Engineer: The target is a DUF4258 domain-containing protein from Desulfofundulus: MRVGVTDHAVEQYRKKYLRYHGDEMSDEEIRAVLIRVVERGRRLRRLPGGVREYVLDGLAVVVDDRNPGNVTVITFLGYYDWRWWWRKKETGMRRSPKVLAAL
The starting binder is a nanobody, numbered sequentially along its chain: QVQLVETGGGLVQPGGSLKLSCAASGSVSNIILFGWYRQAPGKQRELVATMFYRYPILSEDSVKGRFTISRDNAKNTVYLQMNSLKPEDTAVYYCNAETGGYSFTTYWGQGTQVTVSS

The predicted pose of the binder on its target:
């Protein structure tokens, strides 16, 4: 399986995750993290347009995996907060990891 | 090879509207996303909006609901509708596009000036 990562996804990871965690990472190190989400993460439901969400350790990405020989991480959605899942269960509201990253 | 041309910039009064266009030509079938960015003098370039094939992603809170990205698939053109413009929206607006594959390539337009002034 070959996994590529967009420059956009790297930029979103810096903005949505690294900004709050204080770590310095090169673009290469970020790509490795996002590739690991695809390789070892849980596949979630299919989204409109034939793409799929993947989650590993709270990190969520949107992936085009329709060609198993050339998988693409299209964007980083954000950190999947387990407390957000907890609040959703209490309220009955459903939110995708993409909505959580946008908020 | 992808070429991007932005149009629609100009001078507008506060509260006014503009619609920016980004026309893509060349090897456009490989484009997987478009982005709109802006850069004001002395500031870092910032993402305004992103267009993916099947759903849009809105940008930062600073433009909350005032800017809308859309596209015309037949023309390989992406638009940025800018409403309720404020002096702080004054910037050069850039379009970019990313082509797919294992080694991705990002292409940038030359930018269009938007000036919001009384």
């Amino acid at each position: 399986m070959r996994v590529g990562v967009t420059d956009h996804a790297v930029e979103q990871y810096r903005k949505k995750y690294l900004r709050y965690h204080g770590d310095e990472m090169s673009d290469e190190e970020i790509r490795a993290v996002l590739i690991r989400v695809v390789e070892r993460g849980r596949r979630l439901r299919r989204l409109p347009g034939g793409v799929r969400e993947y989650v590993l350790d709270g990190l969520a990405v949107v992936v085009d995996d329709r060609n198993p020989g050339n998988v693409t991480v299209i964007t980083f959605l954000g950190y999947y907060d387990w407390r957000w899942w907890w609040r959703k269960k209490e309220t009955g509201m459903r939110r995708s990891p993409k909505v959580l990253a946008a908020l | 090879q992808v070429q991007l041309v932005e149009t629609g910039g100009g001078l507008v009064q506060p509260g006014g509207s503009l619609k920016l266009s980004c026309a893509a030509s060349g090897s456009v079938s490989n484009i997987i996303l478009f982005g709109w960015y802006r850069q004001a003098p002395g500031k870092q370039r910032e993402l305004v909006a992103t267009m993916f094939y099947r759903y849009p992603i809105l940008s930062e809170d600073s433009v909350k609901g005032r800017f809308t990205i859309s596209r015309d698939n037949a023309k390989n053109t992406v638009y940025l509708q800018m409403n309720s413009l404020k002096p702080e929206d004054t910037a050069v607006y850039y379009c970019n596009a990313e082509t797919g594959g294992y080694s991705f390539t990002t292409y940038w337009g030359q930018g269009t000036q938007v000036t919001v002034s009384s």

Analyst: All structures and outcomes here are computer predictions, not measurements.

Engineer: What does F52Y do in the binder's CDR2?

Analyst: It ranks better than the start and becomes the running best. F52 packs against target H8, I74 and T75, whereas Y52 lies against V51, D64 and I74 and hydrogen-bonds to D64. The added hydroxyl probably lets the ring pair hydrophobic packing with a polar anchor. The gain comes even though binder Y37 loses its hydrogen bond and packing with target E11.

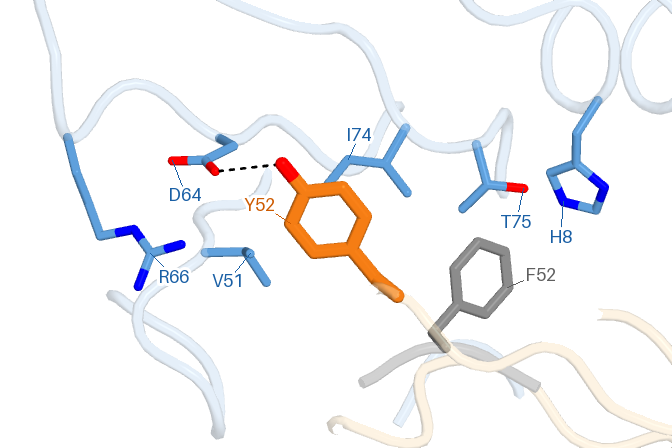
F52Y near target H8, V51, D64, I74 and T75, with the old side chain gray, the new one orange and target residues blue. Throughout, dashed lines are the polar contacts of just the one model drawn; a bond that most other predictions lack is treated as absent in the text.

Engineer: What about L33I+Y52L+E98S+T106N, spanning all three CDRs?

Analyst: This variant ranks far worse, and no reliable binding pose emerges. In the running best, binder L33 touches target T6 and H8, Y52 bonds to D64, E98 to the backbone of D7 and H8, and T106 to D7. Several polar anchors change together, so the blame cannot be assigned.

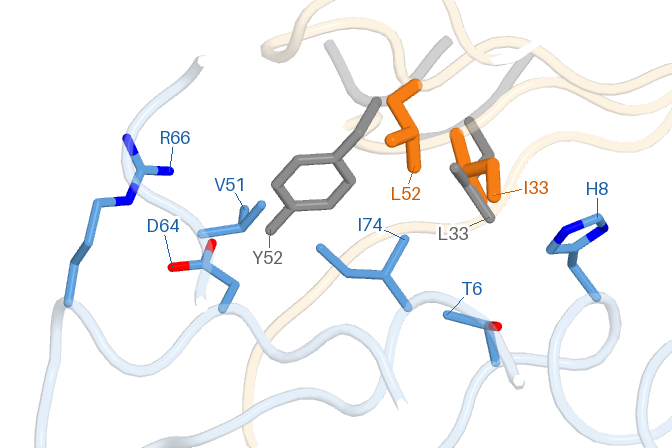
Y52L and L33I near target T6, H8, V51, D64 and I74.

Engineer: How does Y52S+Y55H+F104M+T105S compare?

Analyst: It is predicted to bind worse, with a shifted pose. In CDR2, S52 has no stable contact, and H55 grazes target V51 where Y55 rested on G49. In CDR3, M104 keeps the packing of F104 on target G4, V5, T6 and T72, while S105 loses a faint contact with D7. Binder R54 also nears target R66, a like charge. Losing the Y52 ring and its bond is a plausible cause, though not an isolated one.

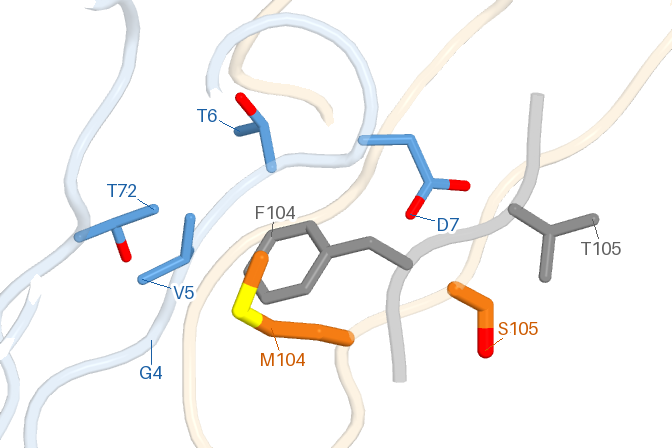
F104M and T105S beside target G4, V5, T6, D7 and T72.

Engineer: And T50S+I57M+L58P+G101E?

Analyst: That combination is predicted to improve binding and becomes the running best. The pose shifts, with binder residue 57 moving from target I74 to T75, and residue 58 from A102 to L77. S50 only brushes target H8, against which T50 packed. E101 skims N70 and T72, replacing the backbone hydrogen bond from G101 to target R2.

Elsewhere, binder E60 gains a salt bridge to target K16, binder L47 reaches Q12 and Y55 reaches P48, while L33 leaves T6. The new seating may fit better overall, but no single substitution can take the credit.

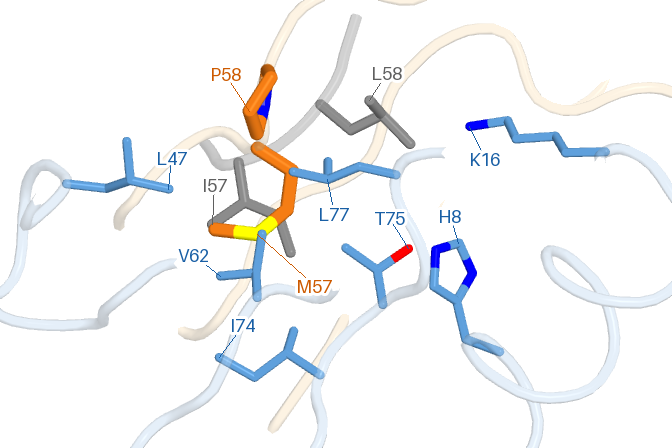
L58P and I57M near target H8, I74, T75 and L77.

Engineer: What happens with E98S alone?

Analyst: It is predicted to be severely damaging, leaving no dependable pose. Binder E98 packs on target T6 and D7 and hydrogen-bonds to the backbone of D7 and H8, at the start of a helix. Exposed backbone NH groups in such places suit a carboxylate, which seems to outweigh repulsion from the nearby D7 side chain. Serine is uncharged and probably too short to do the same job.

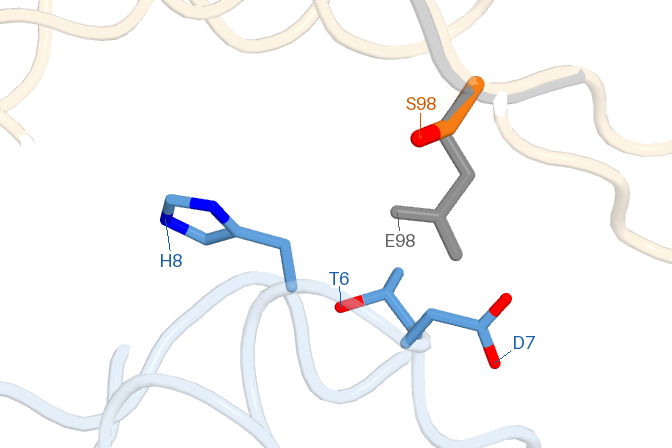
E98S, overlaid on the earlier pose, beside target T6, D7 and H8.

Engineer: How does L33I+P56R fare?

Analyst: It ranks better and is carried forward as the running best. In CDR1, I33 packs on target T6 as well as H8, which L33 already touched. Residue 56 makes no lasting contact as either proline or arginine. Binder Y37 trades a hydrogen bond to target H8 for bonding and packing with E11, and Y55 gains V51. Binder R45 and L47 lose their contacts with target K15 and Q12, respectively.

The branched isoleucine may fit this spot better, but an indirect effect of R56 on the CDR2 loop is also possible.

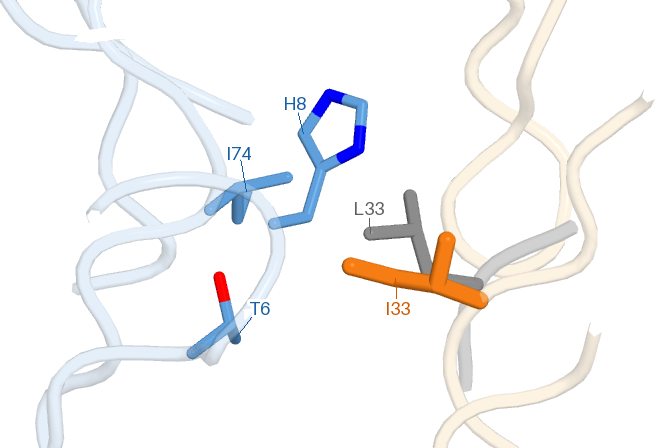
L33I beside target T6, H8 and I74.

Engineer: What comes of S50N+Y52R+Y55F+E98I?

Analyst: It is computed to be highly unfavorable, with no trustworthy pose. Isoleucine cannot make the side-chain hydrogen bonds of binder E98, and arginine replaces the Y52 ring that fits against target V51 and I74. The variant also enlarges S50 beside target H8 and takes the hydroxyl off Y55. Given E98S, losing the glutamate may be enough to explain the result.

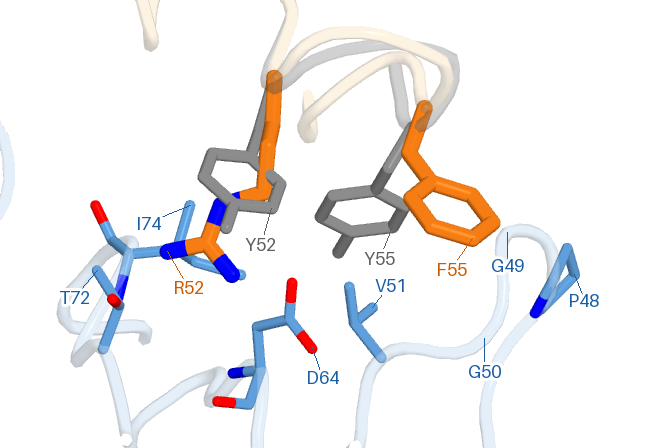
Y52R and Y55F, overlaid on the earlier pose, near target P48, V51, D64 and I74.

Engineer: And Y55E+E98L?

Analyst: The pair ranks far worse and yields no convincing pose. Binder Y55 lies on target L47, V51 and V62, a hydrophobic patch that should suit a charged glutamate poorly. Leucine at 98 offers bulk but nothing to bond with the target backbone. Either change could contribute.

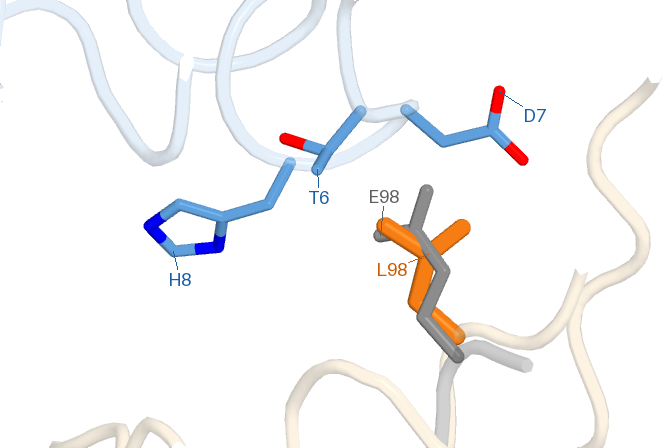
E98L, overlaid on the earlier pose, next to target T6, D7 and H8.

Engineer: Where does Y52L+Y55R+E98L+E101G land?

Analyst: Far below the running best in rank, without a credible pose. The binder gives up both CDR2 tyrosines that cover target V51, along with the backbone bonds of E98. E101 only skims target N70 and T72, so its return to glycine seems the least likely cause, though the effects cannot be separated.

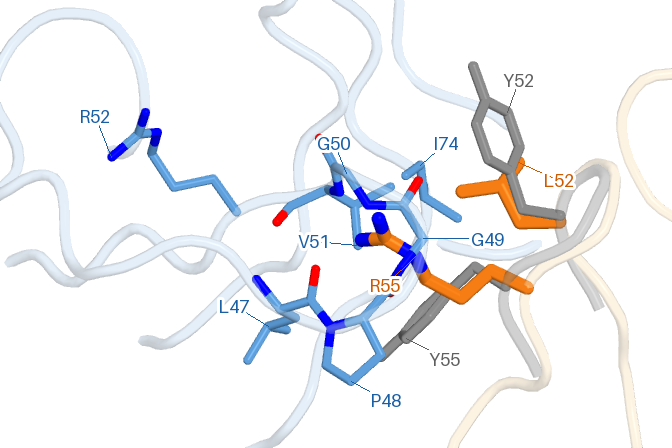
Y52L and Y55R, overlaid on the earlier pose, near target L47, P48, V51 and I74.

Engineer: What does E98L+F104Y do within CDR3?

Analyst: It is predicted to impair binding greatly, and the pose is again unresolved. Binder F104 lies along target G4, V5 and T6, and tyrosine keeps that ring while adding a hydroxyl. Because E98 is lost too, this says little about tyrosine at 104.

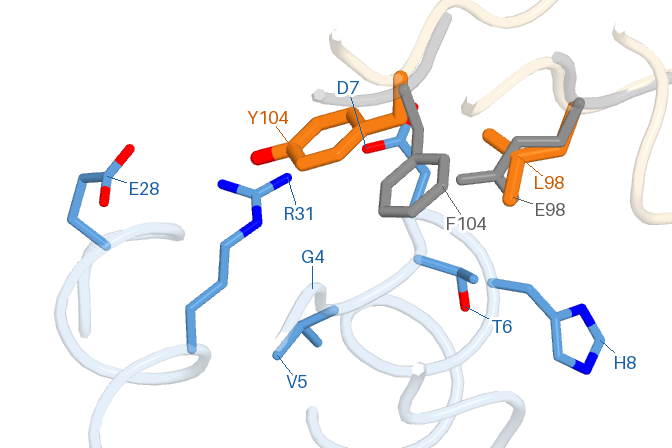
F104Y and E98L, overlaid on the earlier pose, beside target G4, V5, T6, D7 and H8.

Engineer: What about F104W+T106A?

Analyst: It ranks much worse and has no reliable pose, even with E98 intact. Alanine removes the hydroxyl that lets binder T106 hydrogen-bond to target D7, and tryptophan may be too bulky for the place F104 occupies along G4 to T6. Neither substitution appears alone, so both explanations stay open.

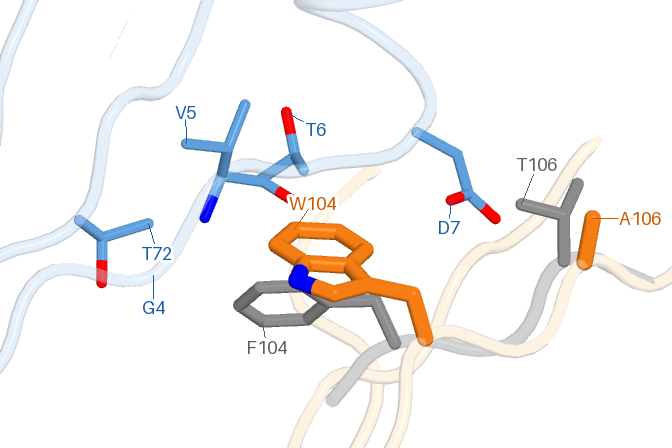
F104W and T106A, overlaid on the earlier pose, near target G4, T6, D7 and T72.

Engineer: Target D7 is acidic. How does E98R fare beside it?

Analyst: It is predicted to bind far worse, with no settled pose. Arginine might seem a natural partner for D7, but binder E98 makes its hydrogen bonds to the backbone of D7 and H8. Arginine's side chain donates hydrogen bonds and cannot accept them from backbone NH groups. Together with the serine result, this suggests that the site needs a long acceptor more than a charge opposite to D7.

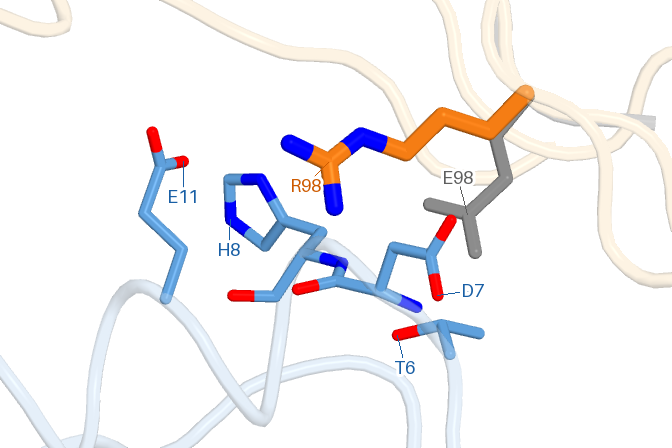
E98R, overlaid on the earlier pose, near target T6, D7, H8 and E11.

Engineer: And Y52L by itself?

Analyst: That is computed to be strongly unfavorable. Leucine keeps the packing on target I74 but loses V51 and D64, including the hydrogen bond. As the pose shifts, binder L47 and M57 leave target H8 and Y55 leaves V62, while F104 picks up T72. Hydrophobicity alone appears insufficient here, and the tyrosine probably helps position its neighbours.

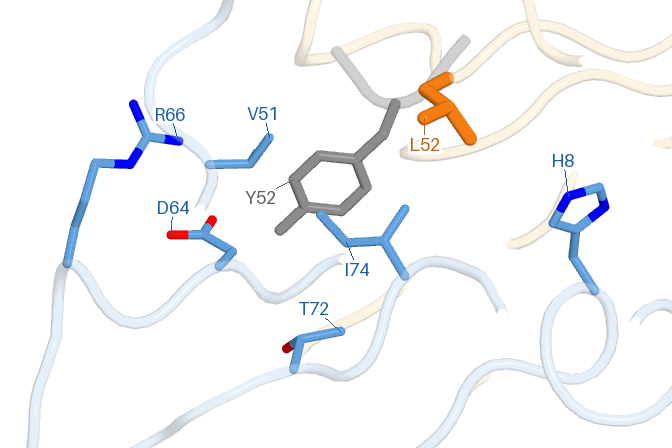
Y52L among target H8, V51, D64, T72 and I74.

Engineer: What is the outcome for I33V+S50D+Y52F+P58D?

Analyst: It ranks far worse, in an altered pose. Binder F52 returns to target H8, I74 and T75, giving up V51 and the bond to D64. The smaller V33 keeps H8 but loses T6, and D58 trades packing on L77 for glancing contacts with target V99 and L103. D50 gains a hydrogen bond to H8, yet binder L47 and M57 lose that histidine and Y55 loses V62. The result fits a role for the Y52 hydroxyl without isolating it.

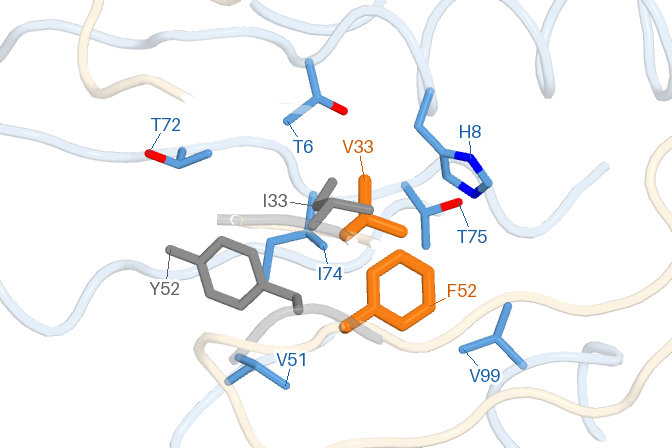
Y52F and I33V near target T6, H8, V51, I74 and T75.

Engineer: How about Y52R+M57V+P58F+Y102G?

Analyst: It is predicted to be very damaging, and no pose can be trusted. Besides replacing binder Y52, it shortens M57, which spans target H8, I74 and T75. It also puts a bulky ring where P58 meets L77 and removes the Y102 side chain that rests on target R2. Arginine could in principle pair with target D64, but nothing here suggests it makes up for these changes.

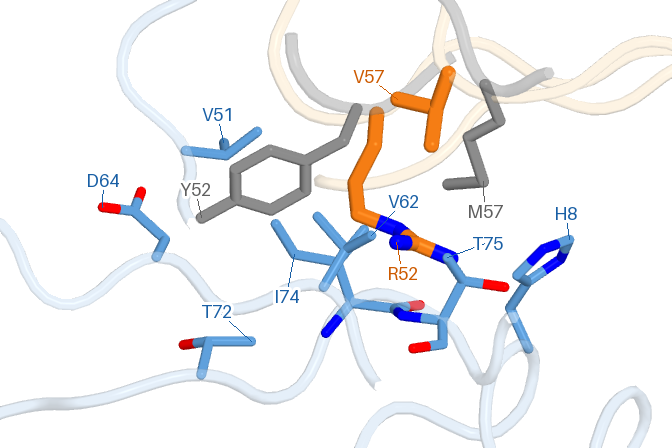
Y52R and M57V, overlaid on the earlier pose, near target H8, V51, D64, I74 and T75.

Engineer: What does S50Q do?

Analyst: It ranks far worse. Where binder S50 only brushes target H8, glutamine packs against it and forms a hydrogen bond, but binder I33 and L47 both lose their packing on H8. The longer side chain probably displaces those neighbours, so the new bond costs more than it brings.

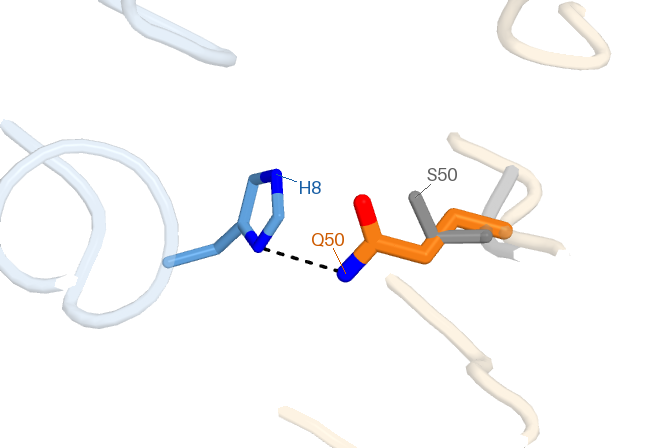
S50Q next to target H8.

Engineer: Which design comes out best overall?

Analyst: The one carrying L33I+T50S+F52Y+P56R+I57M+L58P+G101E. It ranks far better than the start, although confidence in its predicted interface is only moderate. Its sequence is: QVQLVETGGGLVQPGGSLKLSCAASGSVSNIIIFGWYRQAPGKQRELVASMYYRYRMPSEDSVKGRFTISRDNAKNTVYLQMNSLKPEDTAVYYCNAETGEYSFTTYWGQGTQVTVSS

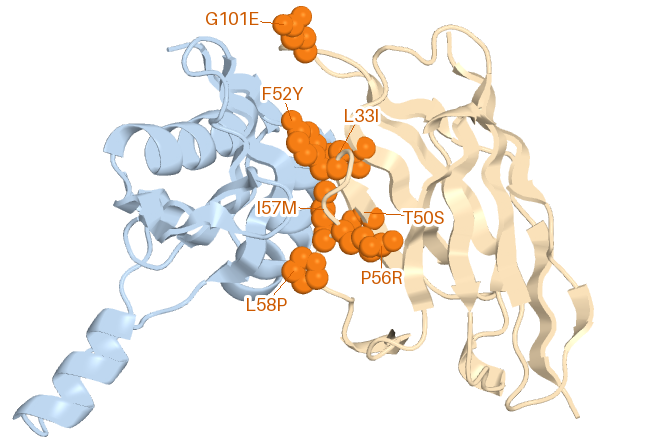
The whole final complex, with the target pale blue, the binder pale orange and side chains that differ from the start as orange spheres.

Engineer: So what does this target want from a binder?

Analyst: The predictions most clearly favor glutamate at binder position 98, bonding to the backbone of target D7 and H8, and tyrosine at 52, packing on V51 and I74 while bonding to D64. They also favor a small residue at 50, leaving room for binder I33, L47 and M57 around target H8.

Support for the other positions is less direct. The best design has hydrophobic contacts from binder Y55 to target L47, V51 and V62, from M57 to I74 and T75, from P58 to L77, and from F104 to G4, V5 and T6. Binder Y102 rests on target R2, and polar links join T106 to D7, Y37 to E11 and E60 to K15.

The predictions argue against replacing E98, even with a positive charge, against dropping the ring or hydroxyl of Y52, and against crowding target H8 for the sake of an extra hydrogen bond.